Shaping a nanobody against a Mog1p/PsbP-like protein

This site poses a problem of mixed chemistry. A helix bearing greasy, polar and charged side chains lies beside a patch of strands, and a binder must cover the nonpolar surface without leaving buried polar groups unpaired. The target is a Mog1p/PsbP-like protein from Trichomeriaceae, possibly a single domain of it. Nothing here is measured: structures and outcomes alike are computed predictions.

Target sequence: MALQFERRNLYGGAITVDFPTDVIDTSGLREVPDHQEVFLRQSTLTSIIFEINQFQTPADVLSNNVEVSDLDGASDNTPSPRIPVADAAAASHHLKDTIPPEDRISDAGIETTAIKLSRASISNFPAYLSTATIIEPEIDRSAKSALPLSWQAQPVQKENETKTQQLLVRLGEYGTDLCVRINIPMKEFSGNQSEAALTELAVADNIMQKIMETLSVEDFSLFAGGE

Starting nanobody: EVQLVESGGGLVQPGGSLRLSCAASGFFSPLGRDAWFRQAPGKEREGVSGIFLLSGATYYADSVKGRFTISSDNAKNTVYLQMNSLRPEDTAVYYCARGPPTEDFTLNLEDFDYWGKGTLVTVSS

Folding the sequences together gives this model.
Amino acid sequence: MALQFERRNLYGGAITVDFPTDVIDTSGLREVPDHQEVFLRQSTLTSIIFEINQFQTPADVLSNNVEVSDLDGASDNTPSPRIPVADAAAASHHLKDTIPPEDRISDAGIETTAIKLSRASISNFPAYLSTATIIEPEIDRSAKSALPLSWQAQPVQKENETKTQQLLVRLGEYGTDLCVRINIPMKEFSGNQSEAALTELAVADNIMQKIMETLSVEDFSLFAGGE
Amino acid sequence: EVQLVESGGGLVQPGGSLRLSCAASGFFSPLGRDAWFRQAPGKEREGVSGIFLLSGATYYADSVKGRFTISSDNAKNTVYLQMNSLRPEDTAVYYCARGPPTEDFTLNLEDFDYWGKGTLVTVSS
């Protein structure tokens, strides 16, 4: 079925967005932290997470484990607009903060680009899209399989990848970094280049585009408790 | 506004290779779908290949699969088409296009908002 969108109220209606209709709100399945709204697509393992985080100041950035390589997107050699170092570091911090200690970011690192949101309530705040590939080290259970050793020759390189997209909106005057993440676990597909995998990646881009077009803050008092 | 400029076209012998570039200028967005289309004399414009810029997903028309490779360098806001094992039937004006991401891999002309002027590729036997 074609992807369908409808307006959804988040955080009691303080935030609105056009959002896929084929998702499950996970608050009915497990406890979700108050600063998050967490959704799973019905047909895949893809998750969509909204987070209200504390604004990362320049002092906070200096105290965090943000590496120089995370800031490469601020280079003079790109046609993309330069982004402030503090904003790139904040984006990297929020993305890294979600990664379990046993997982790592691929050698490609975190790529961050400035974008502009469409809805007037938030279009004047700095906003960024970041991408990363998260690699989960796999415990190779196939080495204990009853299958012949020749059939087990492939399992050793079965590292699970999750493709992650993150939108960051810097609501500095409200002490808030508003984050939206789409996590796309690739393990459910027969390969990263399978038709199903490529379709899910395309769907994720479509969802993020709709979020950028329609994300709106209806009530900024939502952020008053964050200070 | 986005402006797209193709380069890299030219005359090549059958079996040869060319690399086309599509440089975008103006406002940069990491979201979108870039594509290559081509139009041979007397034929309708047809889709060749596409790439989803944020996720990196790529796809190809059956007629070029295995011979052509689309790629992007988002830092340079540039998309490439590496064309190998060229055939006389690949002779066409090649256009790059940019539009919003879609949920499928169809290359419909109406889905793309910005178009380049085209670059001629001639494969002479």

Residues are numbered sequentially along each chain, not by an antibody scheme. Each candidate makes one swap in the binder and is compared with the template, the best design so far.

1. Q: Does Ser55→Ala undermine what the template does well? A: Yes, predicted binding weakens. In CDR2, Ser55 hydrogen-bonds to the backbone of target Leu201 and to Asp205, both in the helix. Alanine keeps the packing on Leu201 and a main-chain bond to Asp205 but loses the hydroxyl's bonds, which probably explains the decline.

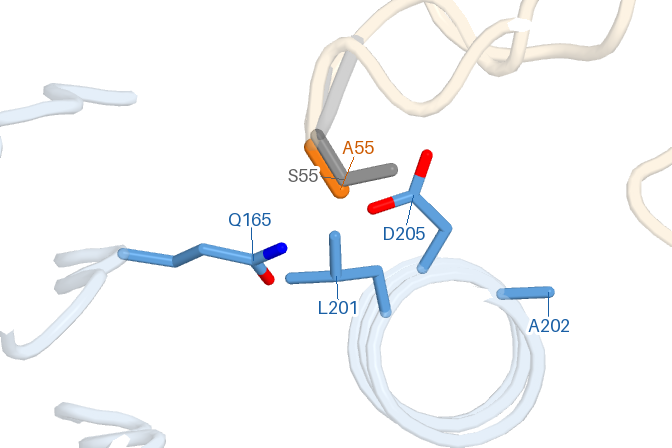
Ser55→Ala near target Gln165, Leu201, Ala202 and Asp205, with the old side chain gray, the new one orange and target residues blue. The close-ups each come from a single predicted structure, whose polar contacts are dashed; a bond that most other predictions lack is treated as absent in the text.

2. Q: Does Glu103→Ser improve, impair or maintain binding? A: It is predicted to improve it, and becomes the template. This CDR3 glutamate rests against target Ala2 and Leu3, bonding to the Leu3 backbone. Serine gives up the packing but bonds to the backbones of both Met1 and Leu3, while binder Ala57 gains contact with target Leu198. A smaller, uncharged residue may fit more easily here.

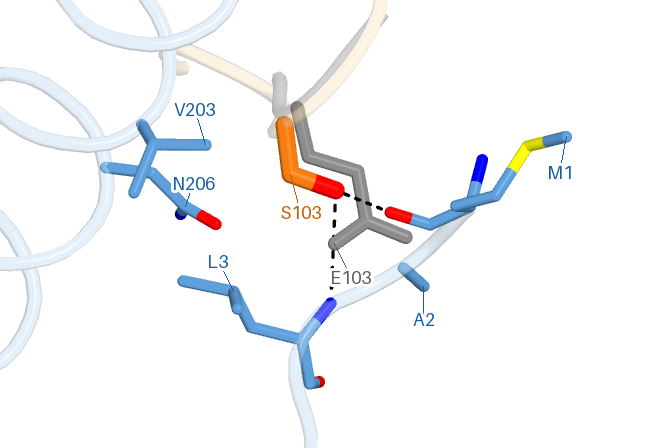
Glu103→Ser with target Met1, Ala2, Leu3, Val203 and Asn206.

3. Q: Is Pro101→Ile better, worse or a tie? A: Far worse, as modelled. Both residues lie against target Asp205, Asn206 and Gln209, but the main-chain hydrogen bond to Asn206 disappears with isoleucine. Proline's ring may hold CDR3 in the shape that bond requires.

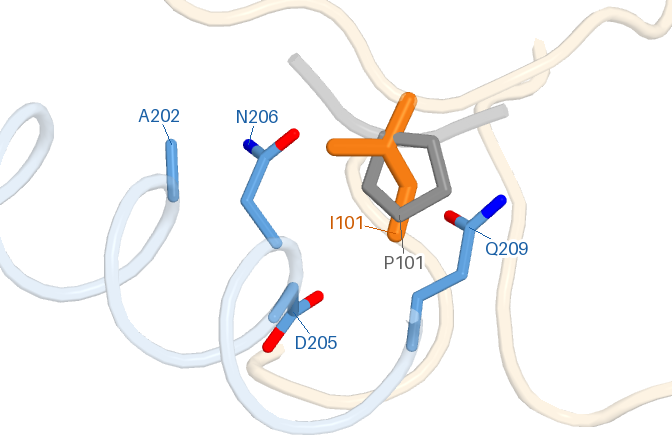
Pro101→Ile with target Ala202, Asp205, Asn206 and Gln209.

4. Q: Does the Phe52→Ser candidate bind more tightly or more loosely than the template? A: Much more loosely, by prediction. The CDR2 ring covers target Ala202 and Asp205, and with serine no reliable bound arrangement emerges. Alanine's tiny side chain leaves room on a helix that a broad ring can plausibly fill and serine cannot.

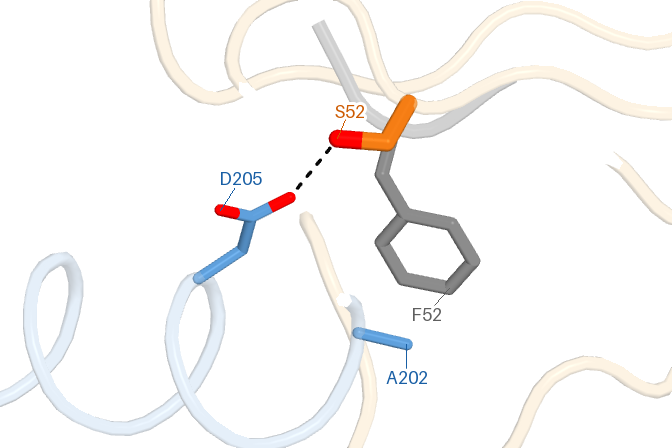
Phe52→Ser with target Ala202 and Asp205.

5. Q: Is Phe28→Lys harmful or helpful? A: Harmful, the prediction suggests. In CDR1, phenylalanine only grazes target Ala114, and lysine only grazes Lys116. Binder Pro30, Leu31 and Ala57 lose contact with target Leu129, Asp205 and Leu198, respectively. The cost may come from a shifted loop or from bringing like charges together.

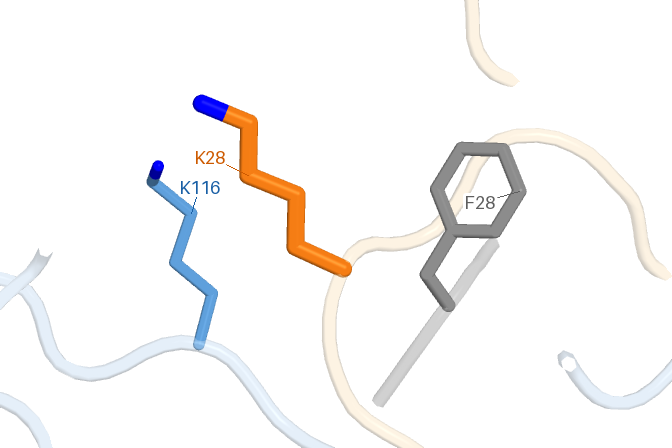
Phe28→Lys with target Lys116.

6. Q: Does Leu54→Ser undercut the template's hold on the target? A: Yes, severely, in the model. This CDR2 leucine nestles against target strand residues Leu129, Thr131 and Gln165 while its main chain bonds to Asp205. Serine makes only glancing contacts and loses that bond, and binder Ser55 loses bonds to target Leu201 and Asp205. Nonpolar bulk here seems to steady the loop.

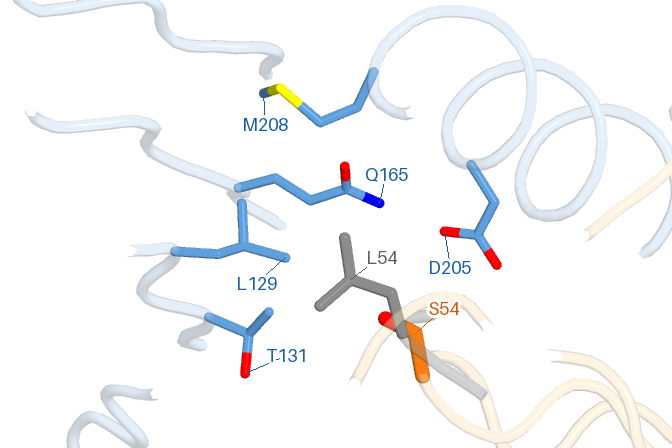
Leu54→Ser with target Leu129, Thr131, Gln165, Asp205 and Met208.

7. Q: Is Ala57→Gln likely to improve, impair or maintain binding? A: It is predicted to impair it greatly. The CDR2 methyl group sits against target Leu198 and Leu201, whereas the glutamine candidate cannot be placed with confidence. A long polar side chain probably suits neither the space nor its greasy walls.

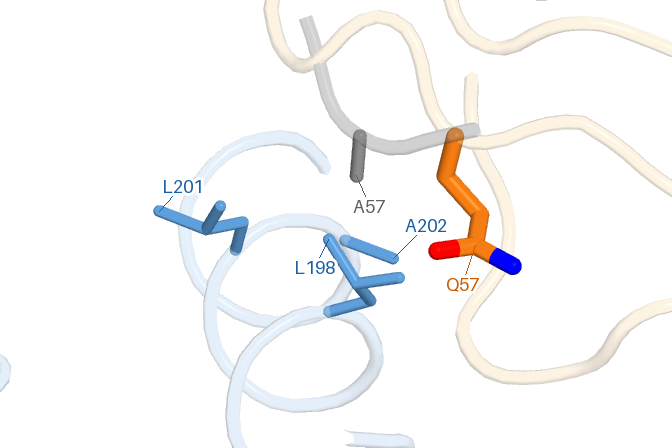
Ala57→Gln with target Leu198, Leu201 and Ala202.

8. Q: Which tag fits Leu53→Phe: better, worse or tie? A: Worse, by a wide computed margin. Either side chain at this CDR2 position merely brushes target Asp205, so the contacts do not explain the result.

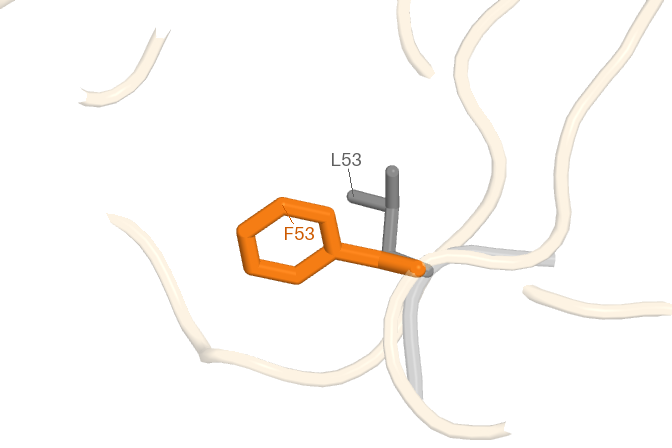
Leu53→Phe, with no target residue close enough to be drawn.

9. Q: Does Leu31→His tighten or loosen the grip? A: It loosens the predicted grip considerably. From CDR1, leucine bridges target Leu129 and the helix residues Asp205, Met208, Gln209 and Met212. Histidine retains only Leu129 and Met212, and binder Ala57 slips off target Leu198. A flat, polar ring seems a poor match for this largely hydrophobic patch.

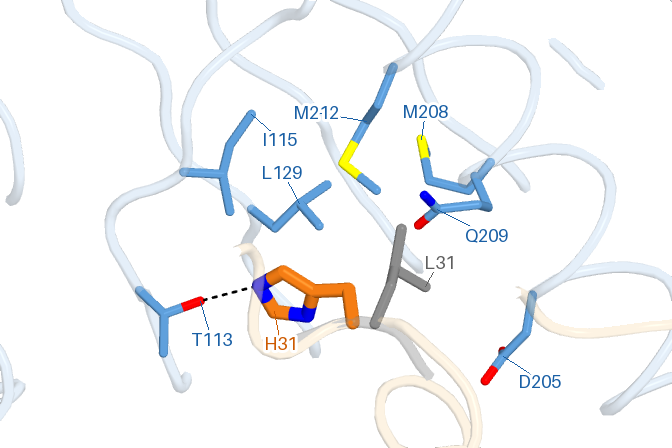
Leu31→His with target Thr113, Ile115, Leu129, Asp205, Met208, Gln209 and Met212.

10. Q: Does Thr102→Phe help or harm? A: It harms predicted binding. The CDR3 threonine skims target Ala202 and Asn206, and the ring skims only Asn206. Binder Ser103 and Phe105 gain packing on the target helix, so the contacts offer no clear cause, and added contact evidently need not mean a better design.

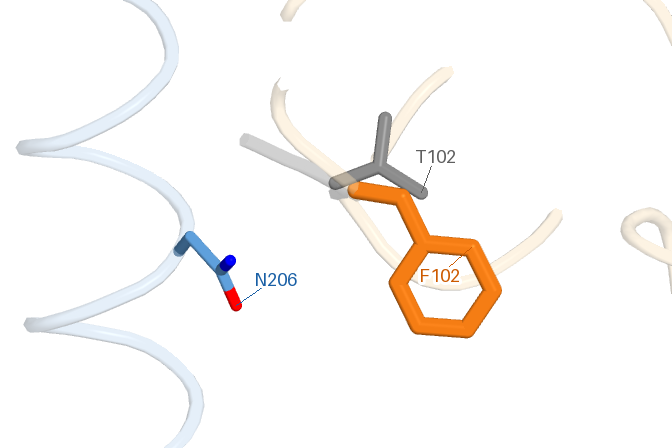
Thr102→Phe with target Asn206.

11. Q: Does Phe105→Gly erode what the template achieves? A: Yes, binding is expected to weaken. The CDR3 ring leans on target Leu198 and Thr199, while glycine makes no lasting contact. Losing that nonpolar cover on the helix is the likely cost.

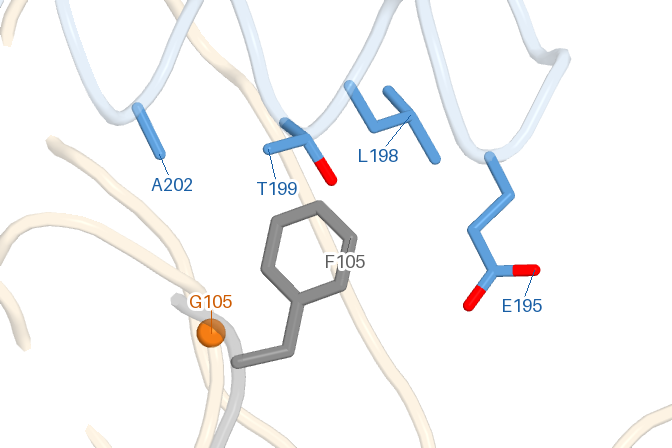
Phe105→Gly with target Glu195, Leu198, Thr199 and Ala202.

12. Q: Should Ser103→Ala improve, impair or maintain binding? A: It roughly maintains predicted binding, and the template keeps serine. Hydrogen bonds to the backbones of target Met1 and Leu3 give way to packing on Leu3 and Asn206. Those bonds therefore appear dispensable.

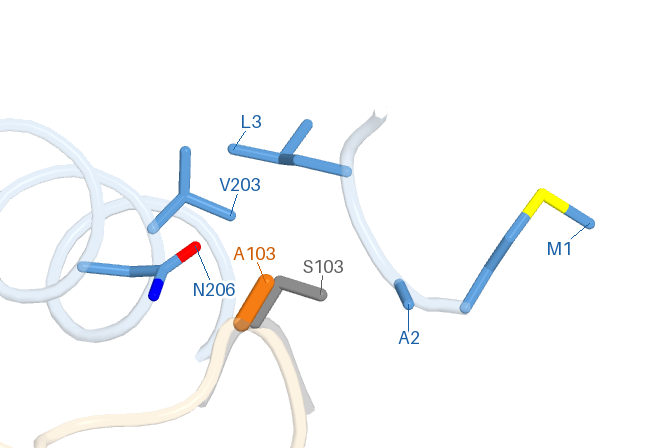
Ser103→Ala with target Met1, Ala2, Leu3, Val203 and Asn206.

13. Q: Does Ser103→Gly rate as better, worse or a tie? A: Better, as computed, and it becomes the template. Glycine drops the bonds to target Met1 and Leu3 and lightly touches Thr199, Ala202, Val203 and Asn206. Framework Ala75 of the binder also meets target Thr78. Having no side chain may let CDR3 turn more comfortably beside the helix.

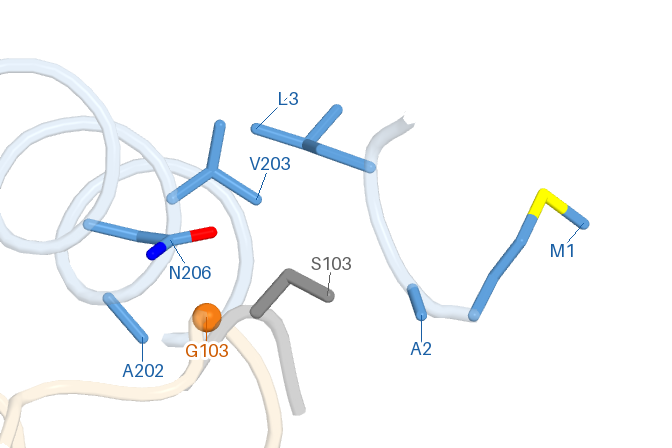
Ser103→Gly with target Met1, Ala2, Leu3, Ala202, Val203 and Asn206.

14. Q: Does the Leu54→Phe candidate hold the target more tightly or more loosely? A: More loosely, in the prediction. The ring keeps leucine's contacts with target Leu129, Thr131 and Gln165 and adds Ser130, but the main-chain bond to Asp205 goes. Binder Pro30 and Ala75 also leave target Leu129 and Thr78, respectively. In this template, the ring may nudge CDR2 out of bonding position.

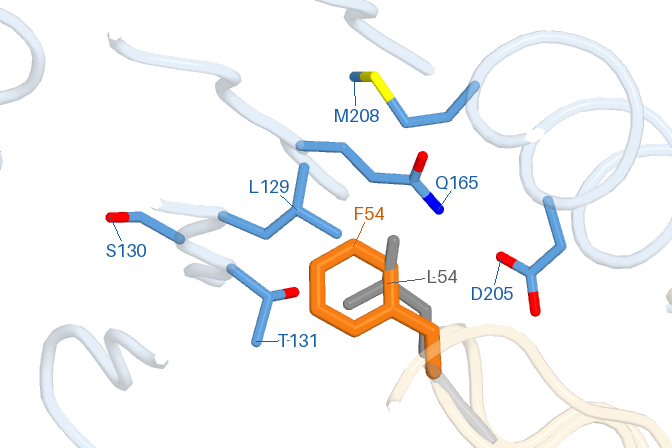
Leu54→Phe with target Leu129, Ser130, Thr131, Gln165, Asp205 and Met208.

15. Q: Is Gly103→Val helpful or harmful? A: Very harmful, according to the model. Valine presses on target Val203 and Asn206, which glycine only brushes. Binder Leu54 gains target Met208, while binder Ala75 loses target Thr78. With glycine ahead of serine and alanine, and serine ahead of glutamate, the inference is that this position favors minimal bulk and a pliable backbone.

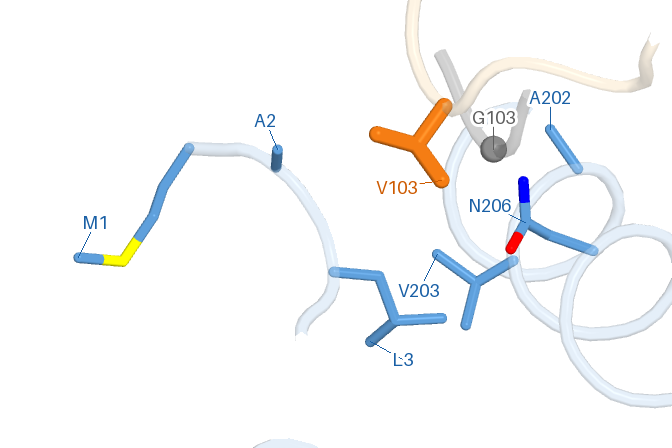
Gly103→Val with target Met1, Ala2, Leu3, Ala202, Val203 and Asn206.

16. Q: Does Phe52→Tyr undermine the template's strengths? A: No, it is predicted to build on them, and becomes the template. Tyrosine covers target Ala202 and Asp205 just as phenylalanine does, while binder Ala57 and Ala75 lose target Leu201 and Thr78, respectively. The hydroxyl may suit the polar surroundings, but no new hydrogen bond appears, and the contacts leave the gain unexplained.

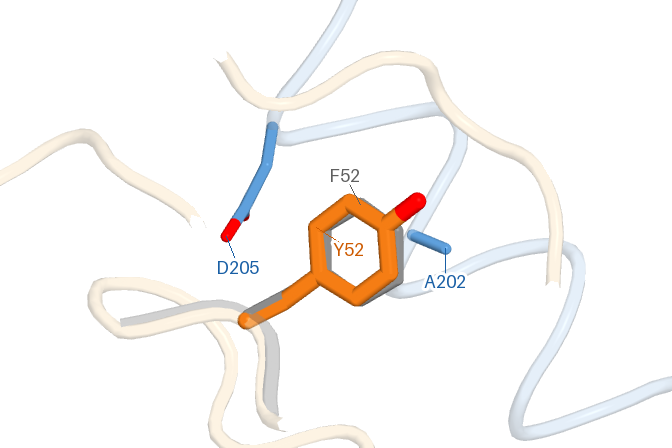
Phe52→Tyr with target Ala202 and Asp205.

17. Q: With Tyr52 in the binder, does Leu54→Phe improve, impair or maintain binding? A: It approximately maintains predicted binding, so leucine stays. The ring again adds target Ser130 to Leu129, Thr131 and Gln165, but now the main-chain bond to Asp205 survives. That may explain the milder outcome, and suggests that a swap's effect depends on its neighbors.

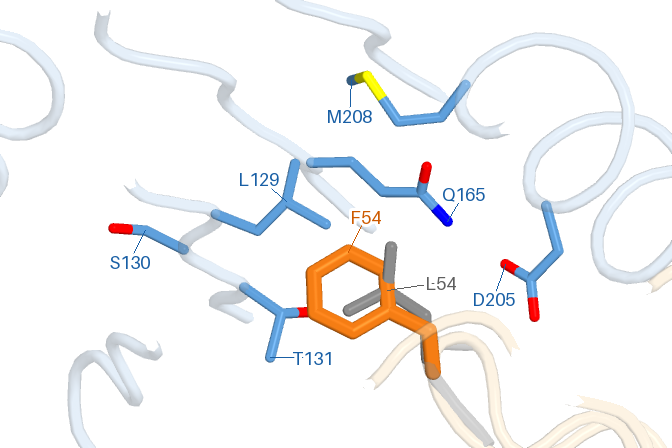
Leu54→Phe with target Leu129, Ser130, Thr131, Gln165, Asp205 and Met208.

The best design is candidate 16, which carries Phe52→Tyr and, by way of serine, Glu103→Gly. It is predicted to bind far better than the starting nanobody, with a confidently modelled interface.

Final sequence: EVQLVESGGGLVQPGGSLRLSCAASGFFSPLGRDAWFRQAPGKEREGVSGIYLLSGATYYADSVKGRFTISSDNAKNTVYLQMNSLRPEDTAVYYCARGPPTGDFTLNLEDFDYWGKGTLVTVSS

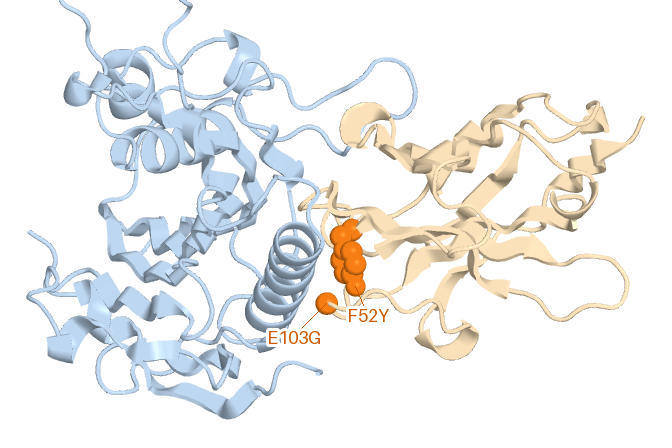
The whole final complex, with the target pale blue, the binder pale orange and side chains that differ from the start as orange spheres.

What does this target want from a binder? The predictions favor nonpolar cover around a few hydrogen bonds to its helix. Binder Leu31 and Leu54, joined by Pro30, cover the region around target Leu129, with Leu31 reaching across to Met208 and Met212. Along the helix, the binder does best with an aromatic ring at 52, preferably tyrosine, over target Ala202 and Asp205, and with small Ala57 and large Phe105 against target Leu198. The polar anchors are binder Ser55, bonding to target Leu201 and Asp205, and the main chains of binder Leu54 and Pro101, bonding to target Asp205 and Asn206, respectively. Binder position 103 is best as glycine.

The predictions argue against histidine at binder position 31, serine at 52 or 54, and glutamine at 57, and against removing the hydroxyl at 55, the proline at 101 or the ring at 105. They also disfavor added bulk at 53, 102 or 103 and lysine at 28, even though those positions make little contact with the target.